The starting design is a nanobody (VHH) modelled against a largely helical patch of a bacterial YdhG-like domain-containing protein.

Target sequence: MEERKQIFYQIKSLMKKYEPSLVARSDFDSRYELWSEKEIEIDGRKRKEFYFAGLIIQSNYVGFYFMPIYTDASLKDIFESELLSTLKGKSCFHIKKLDKKLLTQIKKSLEIGFKLYKKRGWV

Starting nanobody: QVQLQESGGGLVQPGGSLRLSCAASGGTSNRGFLSWVRQAPGEGREWVSSISIAEGLTFYADSVKGRFTIARDNVKNTLYLLMDSLKSDDTAVYYCAKSTPLKGGGSRQHWGQGTQVTVSS

In silico complex, binder last:
Amino acid sequence: MEERKQIFYQIKSLMKKYEPSLVARSDFDSRYELWSEKEIEIDGRKRKEFYFAGLIIQSNYVGFYFMPIYTDASLKDIFESELLSTLKGKSCFHIKKLDKKLLTQIKKSLEIGFKLYKKRGWV
Amino acid sequence: QVQLQESGGGLVQPGGSLRLSCAASGGTSNRGFLSWVRQAPGEGREWVSSISIAEGLTFYADSVKGRFTIARDNVKNTLYLLMDSLKSDDTAVYYCAKSTPLKGGGSRQHWGQGTQVTVSS
């Protein structure tokens, strides 16, 4: 539990800099989620909001949910192996241990995803 | 059938510069990423830099930021890596890679054969 709380707050500290461009719709001790509230169109559908990333403390890991990789699966091919090895399914990284190397890779993934969102007009 | 062929590697002294080229052919997708990845002897692959194909956005590993520049010539369909201020730690085989999303999910990667860069005094 205390290790997962440390993991959660370390990653949250990286995510905070994207406010207020992205909006924290959940901001609790165990859950932190960032959304764009810009009206956009994706695949012919209008949206008033679009998920970017989130953190949820789970029973055995911290879930780092990262929508950019779901919207473009080729993005995973430019991620480094330590982060990619934690990927479960399409867009959730299961973080059980967090060292400096993995934290740096998460920081980079957020930067990449945010720049792509901005260029595509999603934020 | 994407084909990638790197060139421009060689021996250079510390502080020197090189330009790597990657000629691309055969691809139809204009989505995904073009990347440079390097592998030093006895080490795993290290991502160096990428450019997003549709957006033209560039990304760099911290180890090369400010020294390397990725660029693309869309007319020649050629990817470049301009390397300045080279250090001995930059010695590696440099690979060009193309990653494109597949319909229905997933991605497809293509790799070149690599070009050797050696930084030695």

All structures and binding effects described here come from a prediction model, not from laboratory tests. Residues are numbered sequentially along each chain, not by an antibody scheme.

The nanobody's CDR1 sets Phe33 against target Ser74, Leu75 and Ile78. CDR2 lays Leu57 and Phe59 along the target helix bearing Ile112, Lys115, Leu116 and Lys119, while its Glu55 forms a salt bridge with target Arg120. CDR3 gathers around target Ser74 and Asp77, and framework residues Tyr60 and Asp62 engage target Lys108. Every replacement is made in the nanobody, and each mutant is compared with the parent sequence, meaning the best design so far.

## Mutant 1: F59M

Phe59 in CDR2 rests against target Ile112 and Lys115. The predicted effect of F59M is strongly unfavorable for binding, and the parent sequence stays. No reliable pose emerges, but flexible methionine may cover this helix less well than a flat aromatic ring.

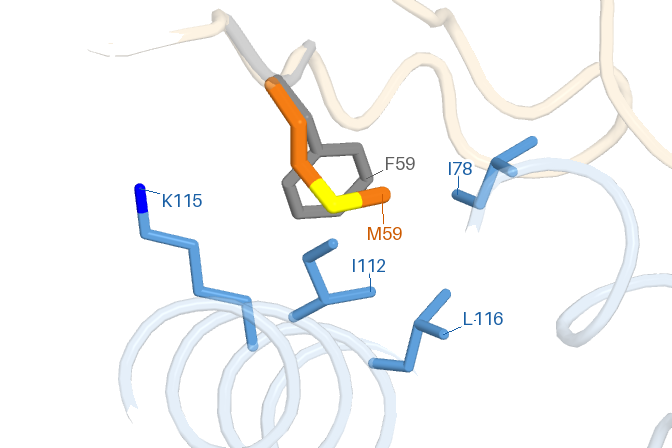
F59M laid onto the parent's pose beside target Ile78, Ile112, Lys115 and Leu116, with the old side chain gray, the new one orange and target residues blue. Here and below, any dashes link polar atoms that lie close in one sampled model; some don't hold up in repeat predictions, and the text doesn't count them.

## Mutant 2: S99G

Ser99 in CDR3 sits against target Asp77. According to the prediction, the S99G mutant binds far worse than the parent sequence, and it is dropped. Its placement is uncertain. Glycine removes a hydroxyl suited to the target's carboxylate and may also loosen the loop.

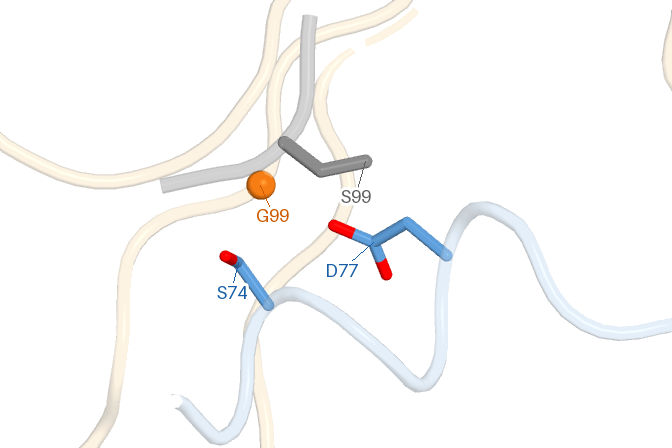
S99G with target Ser74 and Asp77.

## Mutant 3: T58L

Thr58 in CDR2 makes no consistent contact with the target. The T58L replacement enhances predicted affinity and enters the parent sequence. Leu58 has no steady contact either, but nanobody Glu55 now reaches target Leu116. The benefit may be indirect, through the way CDR2 sits.

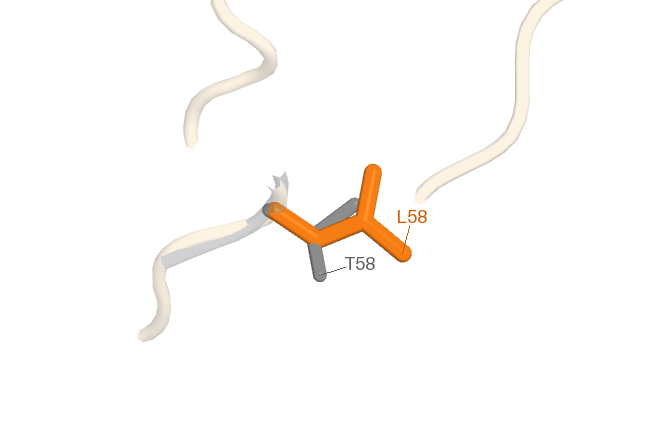
T58L, with no target residue close enough to draw.

## Mutant 4: S35Y and G106W

Ser35 in CDR1 only grazes target Ile78, as Gly106 in CDR3 does target Ala73. S35Y with G106W gives essentially no change in predicted binding, and neither is kept. Tyr35 packs against target Ile78, while Trp106 merely brushes target Ala73 and Lys76. Nanobody Trp47 gains contact with target Lys108, and nanobody Gln109 a hydrogen bond to target Asp77. These added contacts do not explain the flat result.

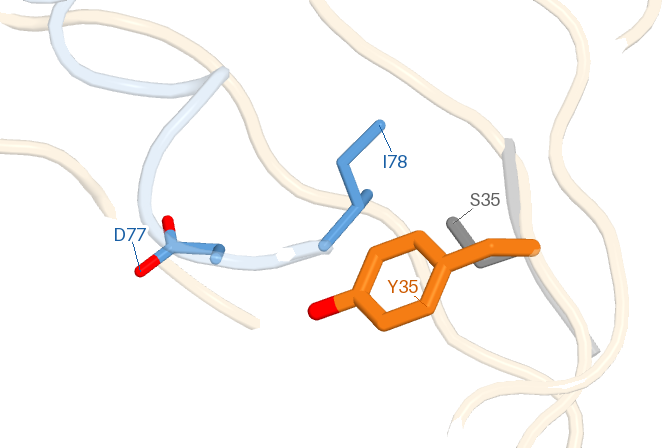
S35Y with target Asp77 and Ile78.

## Mutant 5: E55I and S107G

Glu55 in CDR2 touches target Leu116 and Lys119 and pairs with target Arg120. Ser107 in CDR3 meets target Ser74 and hydrogen-bonds to target Lys76 and Asp77. The computed effect of E55I with S107G is highly unfavorable for binding, so both are discarded. The model cannot place this mutant with confidence. Losing the salt bridge, the serine hydroxyl or both could be responsible.

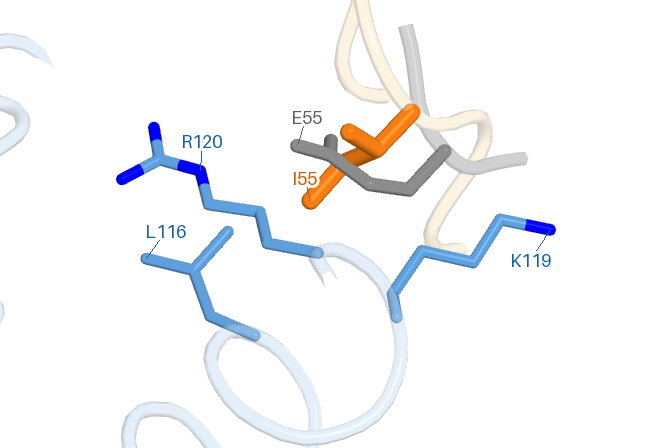
E55I with target Leu116, Lys119 and Arg120.

## Mutant 6: P101R

Pro101 in CDR3 lies against target Asp72 and Ser74. The P101R mutant is predicted to bind much worse than the parent sequence, which stands. There is no dependable pose to inspect. Although arginine could complement the nearby aspartate, the site may need proline's compact shape or its restraint on the backbone.

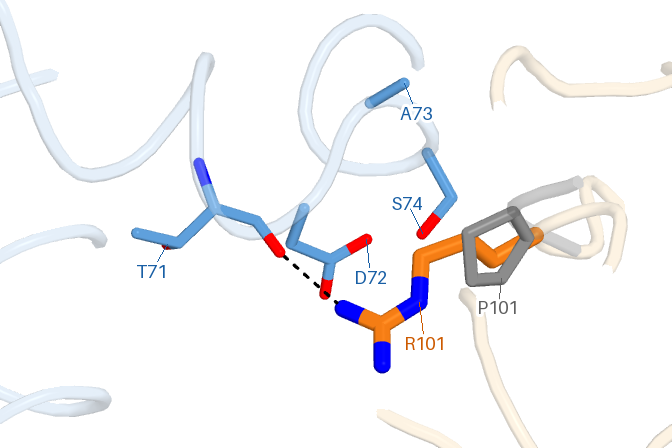
P101R with target Thr71, Asp72, Ala73 and Ser74.

## Mutant 7: F59D and P101L

Nanobody Phe59 covers target Ile112 and Lys115, and nanobody Pro101 meets target Asp72 and Ser74. Together, F59D and P101L sharply reduce predicted affinity and are not retained. The binding geometry is unresolved. Aspartate would put a charge beside a hydrophobic side chain, and leucine lacks proline's rigidity, so either could hurt.

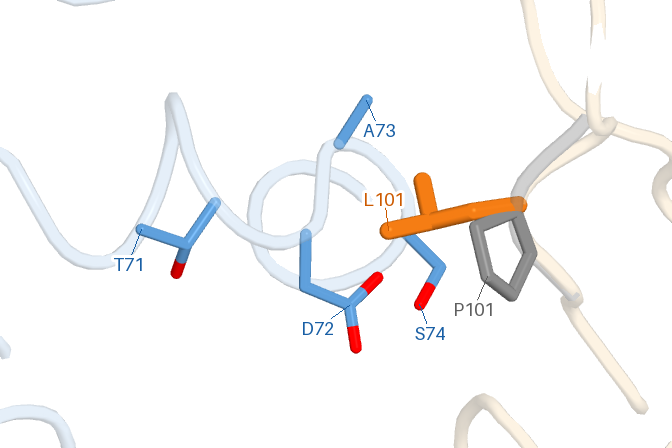
P101L laid onto the parent's pose, with target Thr71, Asp72, Ala73 and Ser74.

## Mutant 8: G32N and Q109R

Gly32 in CDR1 lightly touches target Asp72 and Ser74, while Gln109 in CDR3 leans on target Asp77. G32N with Q109R makes a far worse binder in the prediction, leaving the parent sequence unchanged. No trustworthy pose results. Arginine might seem to suit aspartate, but extra bulk at either position could disturb the fit.

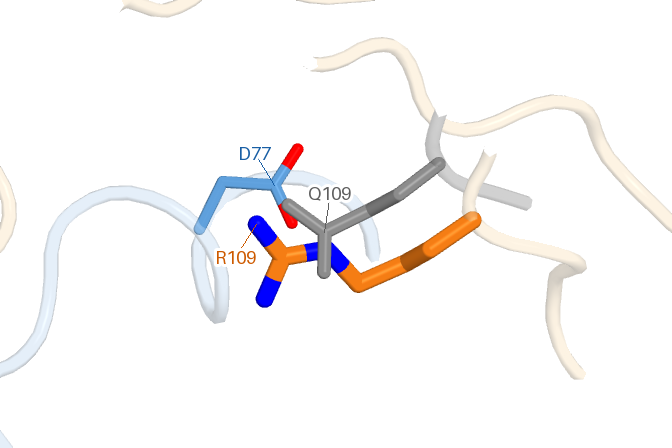
Q109R with target Asp77.

## Mutant 9: P101A

This replacement removes the CDR3 proline ring that contacts target Asp72 and Ser74. The predicted effect of P101A is unfavorable for binding, and proline stays. Ala101 only skims target Asp72, Ala73 and Ser74. The penalty is milder than with arginine, suggesting that a small residue fits but lacks the ring's packing and stiffness.

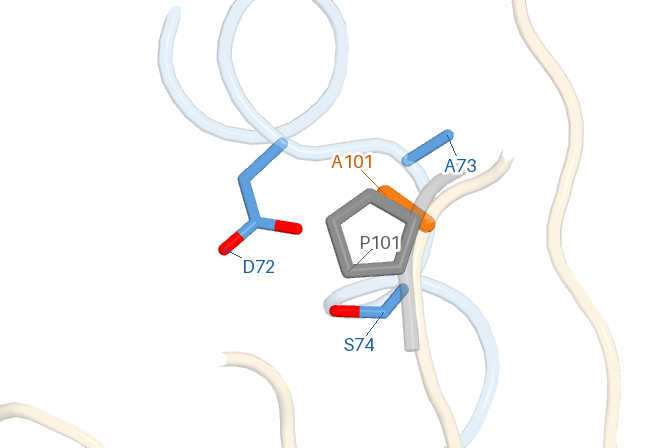
P101A with target Asp72, Ala73 and Ser74.

## Mutant 10: S52Y and S99L

Ser52 in CDR2 just reaches target Leu116, and Ser99 in CDR3 hydrogen-bonds to target Asp77. According to the prediction, the mutant with S52Y and S99L binds far worse than the parent sequence, and it is set aside. It has no convincing pose. Leucine, like glycine earlier, removes the hydroxyl at position 99, though crowding by Tyr52 could also contribute.

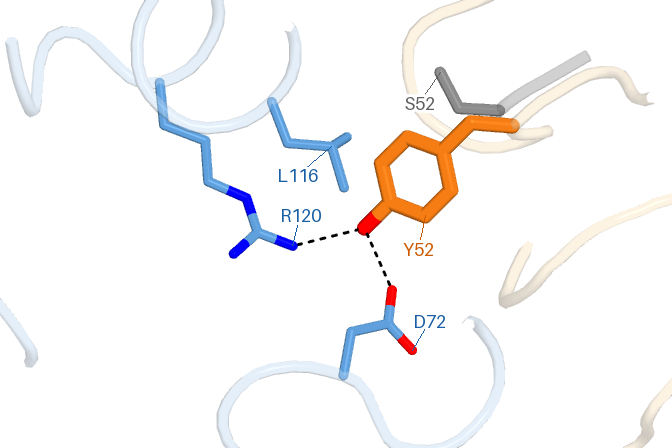
S52Y with target Asp72, Leu116 and Arg120.

## Mutant 11: E55Q and L57G

In CDR2, Glu55 forms the salt bridge with target Arg120, and Leu57 lies across target Lys115, Leu116 and Lys119. The E55Q and L57G replacements greatly reduce modelled affinity, and neither carries forward. The complex is too uncertain to show contacts. The likely costs, a lost charge and lost hydrophobic packing, cannot be separated.

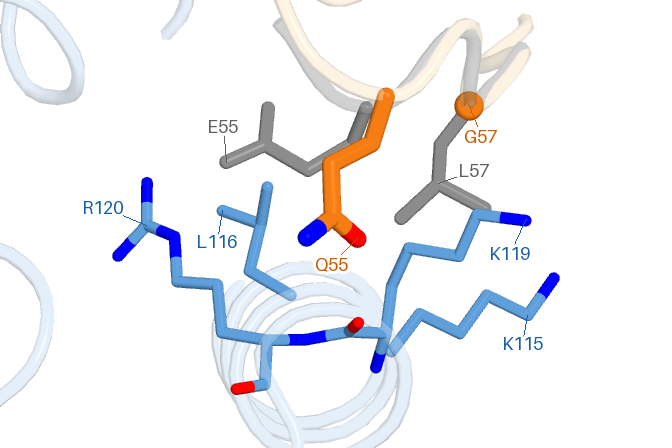
E55Q and L57G laid onto the parent's pose, with target Lys115, Leu116, Lys119 and Arg120.

## Mutant 12: G106R and S107H

In CDR3, Gly106 grazes target Ala73, while Ser107 touches target Ser74 and hydrogen-bonds to target Lys76 and Asp77. G106R with S107H gives a better predicted binder, which becomes the parent sequence. His107 spreads over target Ala73, Ser74 and Lys76 and keeps the bond to Asp77, whereas Arg106 hardly engages the target. Nanobody Phe59 gains target Leu116, but nanobody Ser50 and Pro101 lose their packing on target Ile78 and Ser74, respectively. Histidine's broader contact may help, although neither replacement is tested alone.

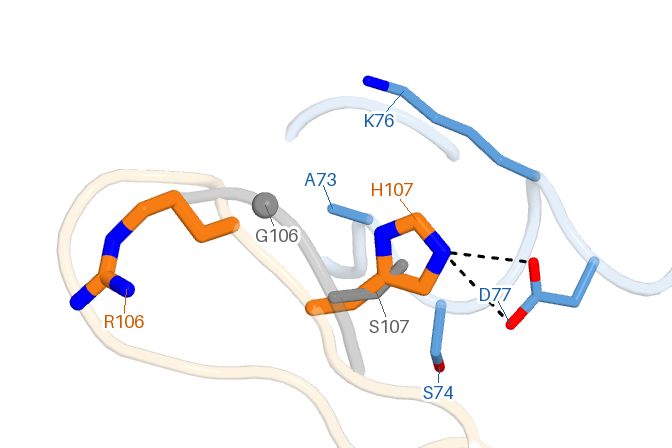
S107H and G106R with target Ala73, Ser74, Lys76 and Asp77.

## Mutant 13: R106L

Arg106 in CDR3 has only marginal contact with target Ala73. The computed effect of R106L is roughly neutral for binding, so arginine remains. Leu106 is just as peripheral, and nanobody Phe59 loses contact with target Lys115 and Leu116 at no evident cost. A positive charge at position 106 appears unnecessary.

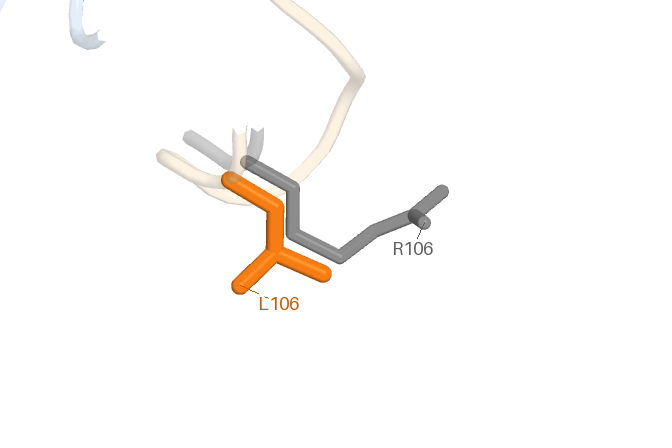
R106L, with no target residue near enough to show.

## Mutant 14: G105N and H107S

In CDR3, Gly105 brushes target Ala73, while His107 covers target Ala73, Ser74 and Lys76 and bonds to Asp77. The mutant with G105N and H107S is predicted to bind better than the parent sequence and takes its place. Asn105 reaches Lys90 in a target loop, and the restored Ser107 contacts target Ser74 and hydrogen-bonds to target Asp77. Nanobody Ser50 and Pro101 regain their lost packing. Both the new contact and the recovered ones may contribute, but the credit belongs to the pair of replacements.

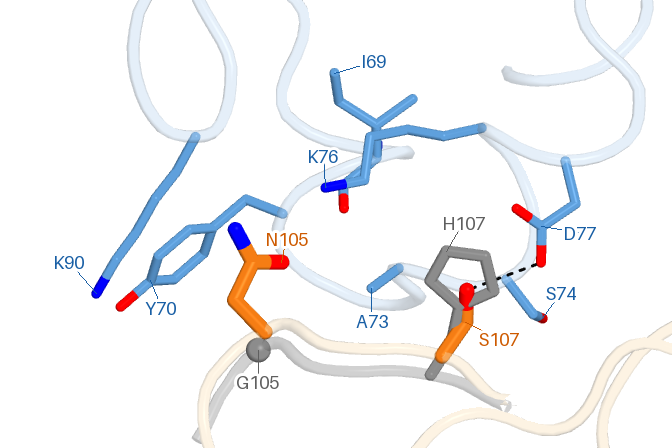
H107S and G105N with target Ile69, Tyr70, Ala73, Ser74, Lys76, Asp77 and Lys90.

## Mutant 15: F33M and Q109Y

Phe33 in CDR1 nestles against target Ser74, Leu75 and Ile78, and Gln109 in CDR3 touches target Asp77. The F33M and Q109Y replacements severely reduce predicted affinity and are dropped. The nanobody docks differently, with Met33 on target Arg25 and Trp35. Its Tyr109 touches target Arg25 and hydrogen-bonds to the backbone of target Ala24. Losing the phenyl ring or adding bulk at position 109 may undermine the original fit.

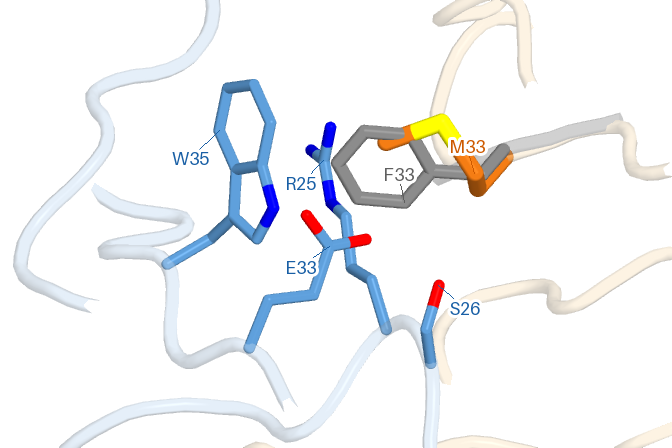
F33M with the old nanobody laid onto the new pose, beside target Arg25, Ser26, Glu33 and Trp35.

## Overall best design

Mutant 14 ranks highest, with far better predicted binding than the starting design and a confidently modelled interface. It carries T58L, G105N and G106R.

Final nanobody: QVQLQESGGGLVQPGGSLRLSCAASGGTSNRGFLSWVRQAPGEGREWVSSISIAEGLLFYADSVKGRFTIARDNVKNTLYLLMDSLKSDDTAVYYCAKSTPLKGNRSRQHWGQGTQVTVSS

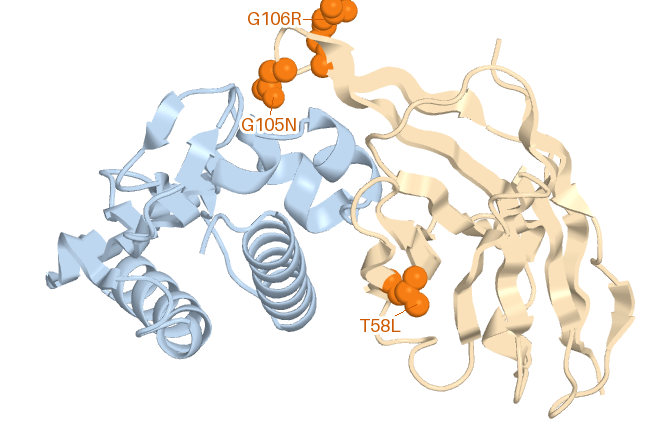
The whole final complex, with the target pale blue, the nanobody pale orange and side chains that differ from the start as orange spheres.

## What the predictions favor

The predictions favor hydrophobic side chains on the target's helices: aromatic Phe33 against target Leu75 and Ile78, and Leu57 and aromatic Phe59 along the stretch from target Ile112 to Lys119. Acidic nanobody residues flank that stretch, with Glu55 pairing with target Arg120 and Asp62 with target Lys108. In CDR3, the favored arrangement has small hydrogen-bonding residues, Ser99 and Ser107, at target Asp77, and rigid Pro101 at target Ser74. Single replacements support Phe59, Ser99 and Pro101, while the rest depend on paired replacements or modelled contacts.

Predicted gains come around this core, from leucine at nanobody position 58 and from combined changes at 105 to 107. Position 106 accepts varied side chains, and 107 also accommodates histidine. The predictions argue against removing the aromatic rings, stripping the polar partners of target Asp77 and Arg120, or replacing the nanobody's Pro101.